# Exploring an antibody interface on nematode SRP9

The target was the nematode signal recognition particle 9 kDa protein (SRP9), part of the complex that directs nascent proteins to the endoplasmic reticulum. Its site centered on a helix rich in charged residues, flanked by a second helix and nearby strands.

Target sequence: MTYFTNWDEFVKAVEKLHSMKPESCRFVTKYNHRDGKLSMKMTDDVVCVQFSTNQLQDVKRLEKLSASLMRSMVSFS

Starting antibody Fv: VH: EVQLVESGGGLVKPGGSLKLSCAASGFTFSSTRMSWVRQSPEKRLEWVAEVLRLIGLKYYPDTLTGRFTISRDNAKNTLYLEMTSLRSEDTAMYYCASYGGGLDYWGQGTLVTVSA VL: DIVMTQSPSSLAVSVGEKVTMSCRSSQSFSESDASKFYIAWFQQKPGQSPKMLIYWISNRASGVPDRFTGSGSGTDFTLTISSVQAEDLAVYYCKQDDLKSTFGGGTKLEIK

Here is the predicted structure of the unmutated complex.
């Protein structure tokens, strides 16, 4: 698993992973109340990339990324 | 048939500006990340800008700080590179490139010459 | 930034010979499962634009013959051509594609 602390690095890693085999990718969002961190993971079962944050504005960023991924998957028809 | 066609190159004096264009056809432009790569007269390849398909983030090498701007217009299937404060070391063939799905596409390049 | 160093700078071989060329990075990629995701190889034939041969260290791009093989880990990566053909006359570049991509200086392959 590759753990990113920089948003721009994470998004590029997600883009590279998803663009190669979009049908093999999945993502999960988790919130941990103990440390107040929101995290997103993306994997193709070989590579796994993750971003974690405790910043409210990153929630909006993660929402935008999730929406963009879903739109990308629907547009591949 | 996939095509990437660069334009906007030419001769410019140091300190000048140019805006390059890359017209794309034959593939789903909005579904790929796009980049500009330049090749010097010495045949060295250098990546100079990239824009993602997801949320449109842009990336540049530190060495080109503040001088180059990549942008894309998905409605027009066109990629742009705006270059300012040009220097002689910016003289190169500028390629437009697309990456995705185990494939890449490259244009034939547009030549930029920066000389006094 | 990450420096990619290629060797040799040039070589000449006969058709049918095996060729191995190397690419070394200034930083290791081996500390994460994303490490294979960073390395690609490109071919540029005379008068043409570059073309991707190998992505993610060892995956052949679409349409690339199986005589081209990529391998490596850590800081050391190789491109192997198992039986060189006349059309393989080209310069070969490695590229790392972390946040900010960098290319190696190239290996020129000539056919005797």
């Amino acid at each position: 698993m590759t753990y990113f602390t920089n948003w721009d690095e994470f998004v590029k890693a997600v883009e590279k992973l998803h663009s190669m085999k979009p049908e093999s990718c999945r993502f999960v969002t988790k919130y941990n109340h103990r440390d107040g961190k929101l995290s997103m993971k993306m994997t193709d079962d070989v590579v796994c990339v993750q971003f974690s944050t405790n910043q409210l504005q990153d929630v909006k960023r993660l929402e935008k990324l999730s929406a963009s991924l879903m739109r990308s998957m629907v547009s591949f028809s | 048939e996939v095509q990437l066609v660069e334009s906007g190159g030419g001769l410019v004096k140091p300190g000048g500006s140019l805006k390059l264009s890359c017209a794309a056809s034959g593939f789903t432009f909005s579904s790929t990340r796009m980049s500009w790569v330049r090749q010097s007269p010495e045949k060295r390849l250098e990546w100079v800008a990239e824009v993602l398909r997801l949320i449109g983030l842009k990336y540049y090498p530190d060495t080109l700080t503040g001088r180059f701007t990549i942008s894309r217009d998905n409605a027009k299937n066109t990629l742009y590179l705006e270059m300012t404060s040009l220097r002689s070391e910016d003289t190169a063939m500028y390629y437009c490139a697309s990456y995705g799905g185990g494939l890449d596409y490259w244009g034939q390049g547009t030549l930029v010459t920066v000389s006094a | 930034d990450i420096v990619m160093t290629q060797s040799p700078s040039s070589l000449a071989v006969s058709v049918g010979e095996k060729v191995t060329m190397s690419c070394r990075s200034s930083q290791s990629f081996s500390e994460s499962d994303a490490s294979k995701f960073y390395i690609a190889w490109f071919q540029q034939k005379p008068g043409q634009s570059p073309k991707m041969l190998i992505y993610w260290i060892s995956n052949r791009a679409s349409g690339v013959p199986d005589r081209f093989t990529g391998s490596g880990s850590g800081t050391d990566f190789t491109l192997t051509i198992s039986s060189v053909q006349a059309e393989d006359l080209a310069v070969y570049y490695c590229k790392q594609d972390d946040l900010k991509s960098t290319f190696g200086g190239g290996t020129k392959l000539e056919i005797k």

All structures and binding outcomes here were computed, and none was measured. H: and L: mark the binder's heavy and light chains, each numbered sequentially, while unprefixed residues belong to the target. Each candidate was built on the running best, initially the starting Fv, and compared with it.

## 1. H:L57W

H:L57, in CDR-H2, lay against D8 and V11. The predicted outcome for H:L57W was essentially unchanged affinity, so the starting Fv stayed. The antibody docked differently, with tryptophan against N54, L56 and V59, so the tie said little about whether a large ring suited the original site.

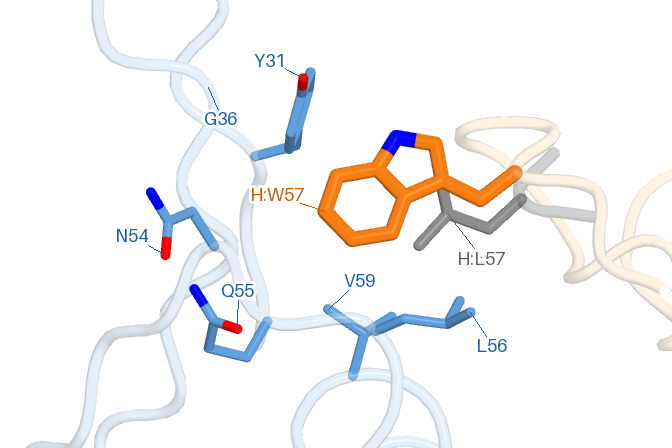
H:L57W near N54, L56 and V59, with the old binder laid onto the new pose (old side chain gray, new orange, target residues blue). These views use one predicted model apiece and draw its polar contacts as dashes; only those that persist from model to model count as bonds in the text.

## 2. L:S32Q

L:S32, in CDR-L1, touched T2 and hydrogen-bonded to it. It seemed from the modelling that L:S32Q left affinity about where it was, and it was not kept. Glutamine found no stable partner and L:A34 stopped packing against T2, suggesting that these peripheral contacts contributed little.

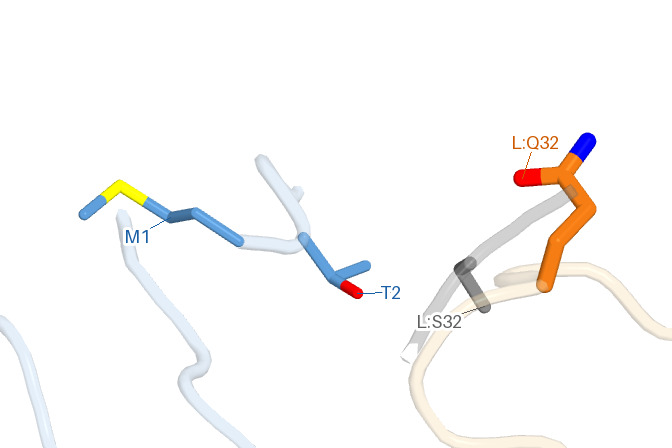
L:S32Q beside M1 and T2.

## 3. H:R53I

H:R53, in CDR-H2, engaged E15 through a salt bridge, packing and a backbone hydrogen bond, and also hydrogen-bonded to H18 and S72. Our calculations indicated that H:R53I disfavored complex formation, and it was dropped. No reliable pose emerged, but isoleucine's side chain offers neither charge nor hydrogen bonds, which probably explained the loss.

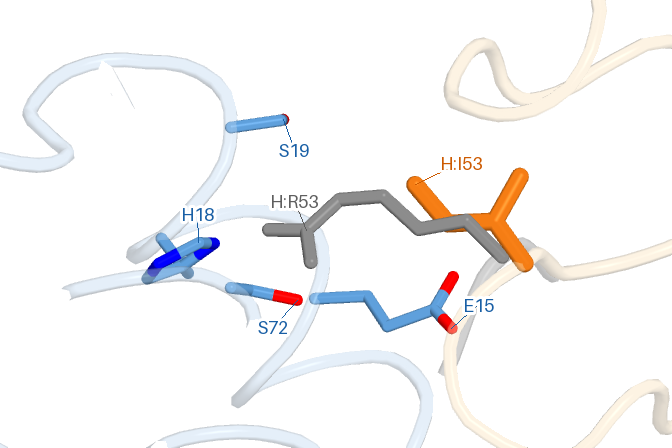
H:R53I with E15, H18, S19 and S72.

## 4. H:R53K + L:F37W + L:Y38F

Besides H:R53 at E15, H18 and S72, this candidate altered two CDR-L1 residues: L:F37, resting on A13, K16 and L17, and L:Y38, grazing F4 and K16. Together the changes decreased predicted affinity and were rejected. The docking was uncertain. Lysine keeps the charge but lacks arginine's forked hydrogen-bonding group, and tryptophan adds bulk, though no mutation could be blamed individually.

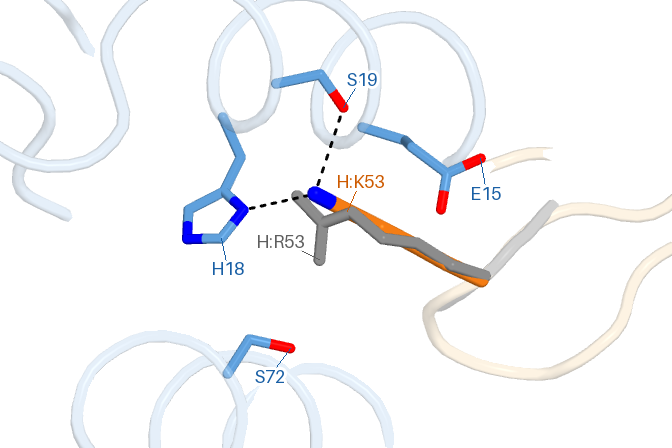
H:R53K with E15, H18, S19 and S72.

## 5. H:R53M + H:Y59T + H:G100H

H:R53 held E15, H18 and S72, while H:Y59 lay against D8 and hydrogen-bonded to its backbone. H:G100, in CDR-H3, brushed S19. This set underperformed the running best in the calculations and was discarded. It gave no trustworthy pose. Losing arginine's polar contacts was again a plausible cause, although shortening the tyrosine or enlarging the glycine might also have mattered.

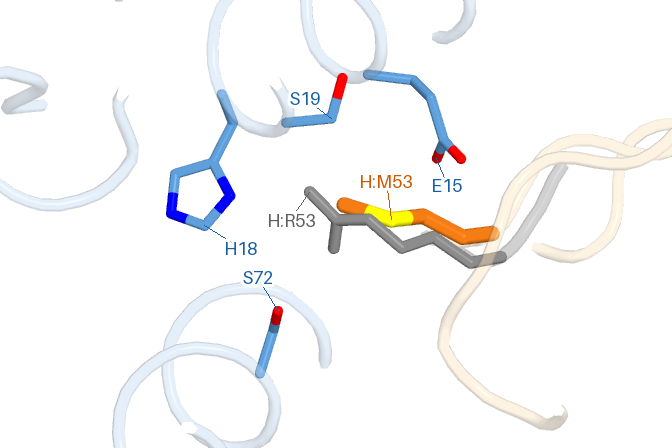
H:R53M with E15, H18, S19 and S72, the variant laid onto the earlier design's pose.

## 6. H:R33Y + H:G102A + L:L99M

H:R33, in CDR-H1, touched E15 and K16 and sat near the like-charged K12. H:G102 skimmed M20. L:L99, in CDR-L3, packed against D8 and E9, its backbone hydrogen-bonded to K12. This candidate was predicted to bind more loosely and was set aside. Without a dependable pose, the loss went unexplained; any relief of repulsion near K12 was apparently insufficient.

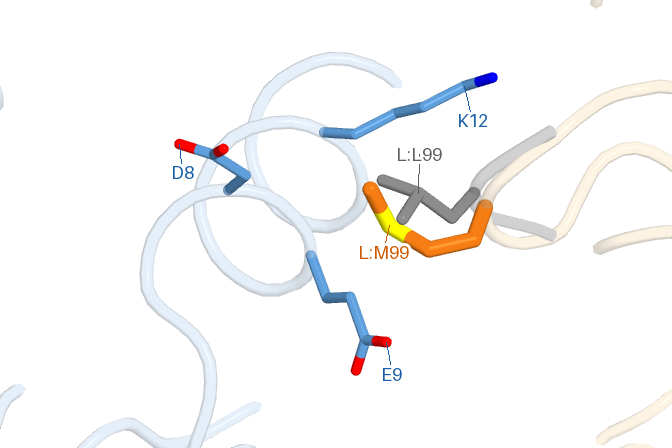
L:L99M with D8, E9 and K12, the variant laid onto the earlier design's pose.

## 7. H:L52F

H:L52, in CDR-H2, nestled against V11 and E15 on the central helix. The predicted outcome for H:L52F was a loss of affinity, so leucine remained. The complex could not be modelled with confidence. Since both residues are hydrophobic, shape was the likelier problem: a rigid ring may not have fitted this space.

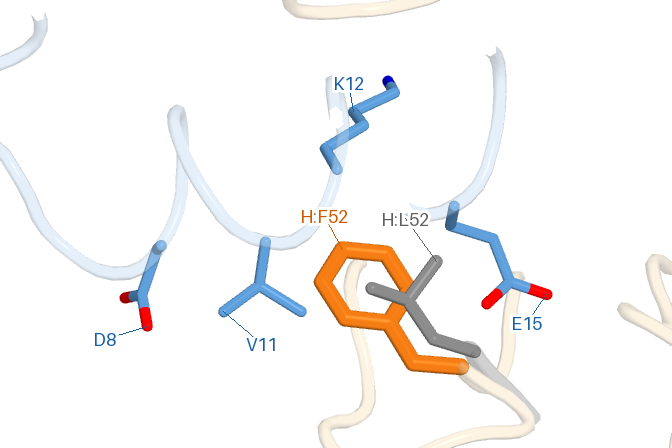
H:L52F with D8, V11, K12 and E15.

## 8. L:S32I

L:S32 still made its hydrogen bond to T2. L:S32I appeared to leave computed affinity about the same and was not adopted. Isoleucine only grazed T2, L:A34 lost its hold there, and L:D33 lost a hydrogen bond to M1, while L:Y38 gained packing against K16. As with glutamine, the tie suggested a tolerant position.

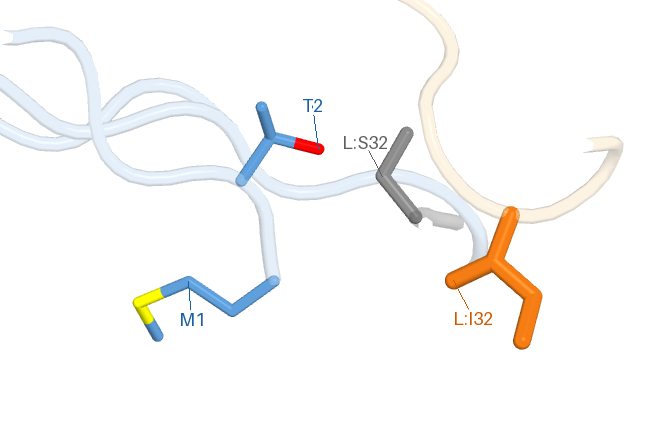
L:S32I beside M1 and T2.

## 9. H:L52F + H:G101L + L:K100R

H:L52 contacted V11 and E15, H:G101 shared a backbone-to-backbone hydrogen bond with S19, and L:K100 lightly touched K12. Our calculations indicated that this combination disfavored the complex, and it went no further. Its binding geometry was unresolved. H:L52F had been unfavorable alone and might have sufficed, leaving the other mutations' effects unknown.

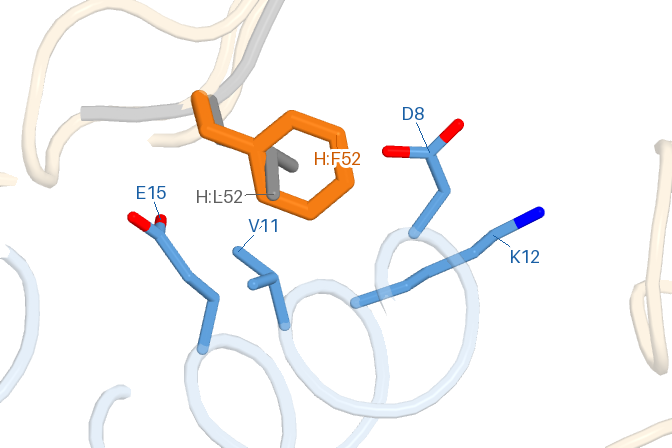
H:L52F with D8, V11, K12 and E15.

## 10. L:F37M

L:F37 covered A13, K16 and L17. The L:F37M change increased predicted affinity, and this candidate became the running best. Methionine kept those partners and also reached V47, although H:R33 no longer packed against K16. A flexible hydrophobic chain probably followed the surface between helix and strand better than a ring.

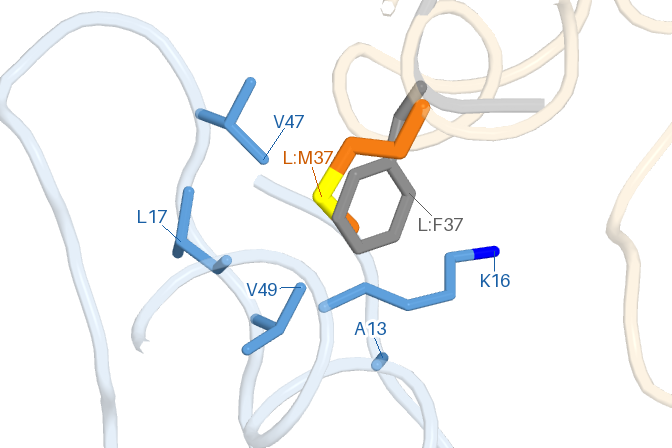
L:F37M with A13, K16, L17, V47 and V49.

## 11. H:R33I + H:L57Y + L:A34P

H:R33 lay against E15 and near K12, and H:L57 against D8 and V11. L:A34, in CDR-L1, met T2 through packing and a backbone hydrogen bond. The set was predicted to underperform the running best and was dropped. The antibody shifted, putting isoleucine on E63 and K64 and tyrosine on L56 and V59, with proline making no lasting contact. Both aromatics tried at H:57 thus accompanied a changed pose, though here the cause could not be isolated.

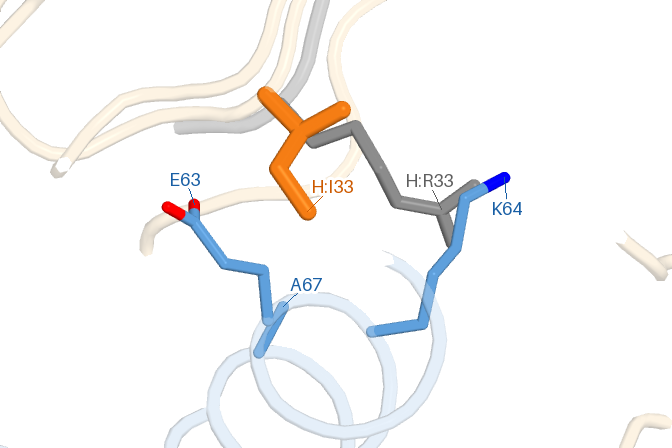
H:R33I near E63, K64 and A67, with the old binder laid onto the new pose.

## 12. H:L57V + H:Y99L + L:D97G

H:L57 touched D8 and V11, whereas H:Y99, in CDR-H3, had no consistent partner. L:D97, in CDR-L3, formed a salt bridge with K12 and a backbone hydrogen bond to K16. This candidate was predicted to bind far more loosely and was rejected. No convincing pose was found. Removing an acid that faced the target's lysines was a plausible cause, but it was never tested alone.

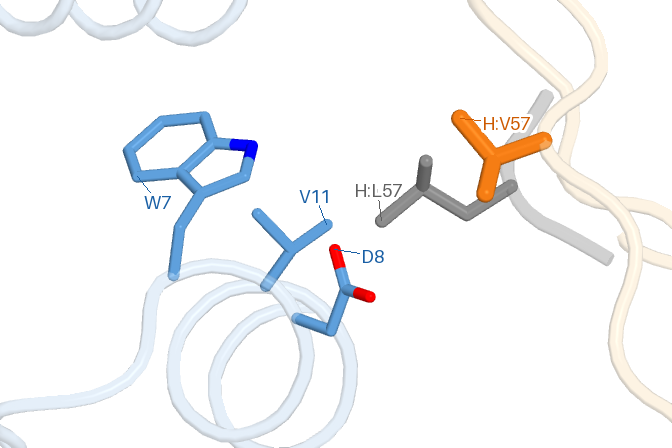
H:L57V with W7, D8 and V11, the variant laid onto the earlier design's pose.

## 13. H:Y99T + L:A34V + L:D98K

H:Y99 made no regular contact, L:A34 touched T2, and the backbone of L:D98 hydrogen-bonded to K12. The predicted outcome was a large gain of affinity, and all three mutations were carried forward.

Valine packed against T2, F4, V47 and V49, apparently filling a largely hydrophobic strand patch beyond alanine's reach. Lysine lay against the oppositely charged E9, while threonine stayed clear of the target. Either new interaction might have helped, but the credit belonged to the set. The gain came despite lost hydrogen bonds from H:G101 to S19 and L:D33 to M1, and despite H:R33 losing its packing on E15 and approaching the like-charged K16.

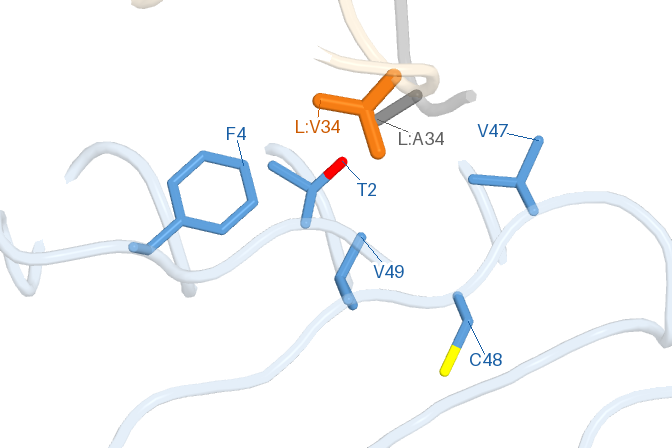
L:A34V with T2, F4, V47, C48 and V49.

## 14. H:L57E

H:L57 now touched only V11. It seemed from the modelling that H:L57E left affinity higher, making this the new running best. Glutamate hydrogen-bonded to W7, H:I55 gained a backbone hydrogen bond to K64, and H:Y59 exchanged its bond to the D8 backbone for another with the same residue. These gains presumably outweighed repulsion from nearby D8. None of the other side chains tried here could accept a hydrogen bond as strongly.

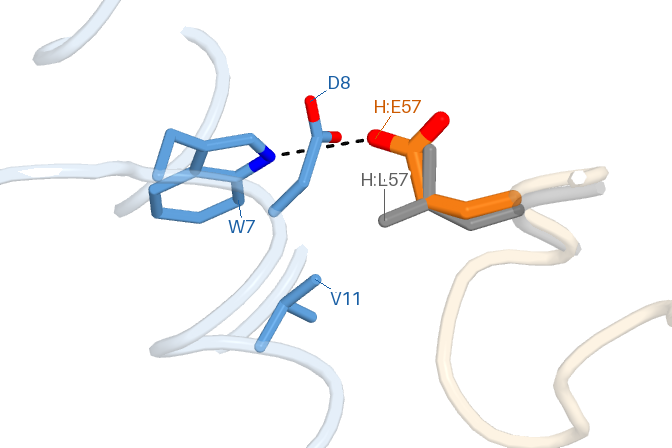
H:L57E with W7, D8 and V11.

## 15. L:K98E

L:K98 rested against E9. Our calculations indicated that L:K98E disfavored complex formation, so lysine stayed. Glutamate put negative charge beside E9, and H:R33 again came close to K12. Repulsion was the likely cause, which also fitted the earlier gain when the set in candidate 13 removed an aspartate here.

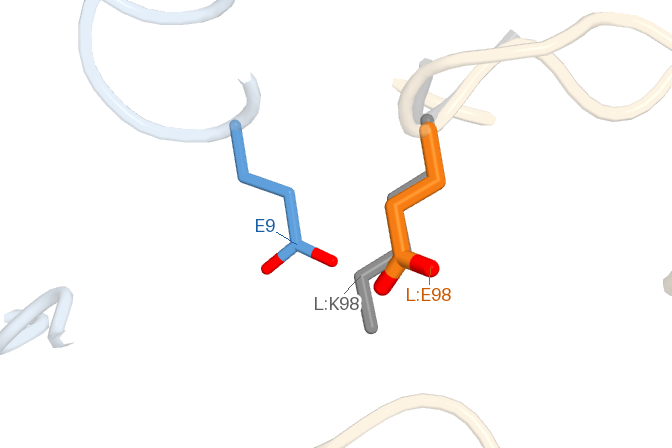
L:K98E beside E9.

## The resulting design and the target's preferences

The overall best was candidate 14, carrying H:L57E + H:Y99T + L:A34V + L:F37M + L:D98K. It was predicted to bind far better than the starting Fv, with moderate confidence in the modelled interface.

Final sequence: VH: EVQLVESGGGLVKPGGSLKLSCAASGFTFSSTRMSWVRQSPEKRLEWVAEVLRLIGEKYYPDTLTGRFTISRDNAKNTLYLEMTSLRSEDTAMYYCASTGGGLDYWGQGTLVTVSA VL: DIVMTQSPSSLAVSVGEKVTMSCRSSQSFSESDVSKMYIAWFQQKPGQSPKMLIYWISNRASGVPDRFTGSGSGTDFTLTISSVQAEDLAVYYCKQDKLKSTFGGGTKLEIK

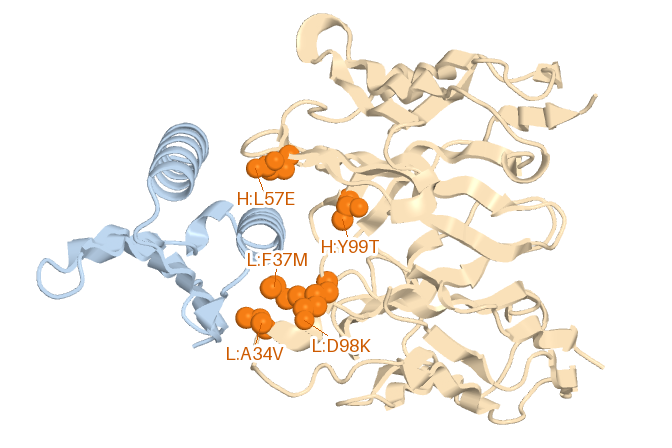
The final complex, with the target pale blue, the binder pale orange and side chains that differ from the start as orange spheres.

The predictions favored charges matched to the central helix: acidic H:E50 and L:D97 facing K12, with L:D97 also engaging K16, and lysine at L:98 beside E9. They favored arginine at H:53, against E15 and H18, and glutamate at H:57 as a hydrogen-bond partner for W7.

For packing, they favored aliphatic side chains: leucine at H:52 over V11, methionine at L:37 over A13 and L17 and, as part of a set, valine at L:34 on the strands. H:L54 and H:I55 reached the second helix and L:Y55 and L:W56 covered M20, though none of these was varied. L:32 tolerated both replacements tried.

The predictions argued against phenylalanine at H:52, an acid at L:98 and replacing H:R53. Less directly, they cautioned against removing L:D97 and against aromatics at H:57, which came with different poses and no gain.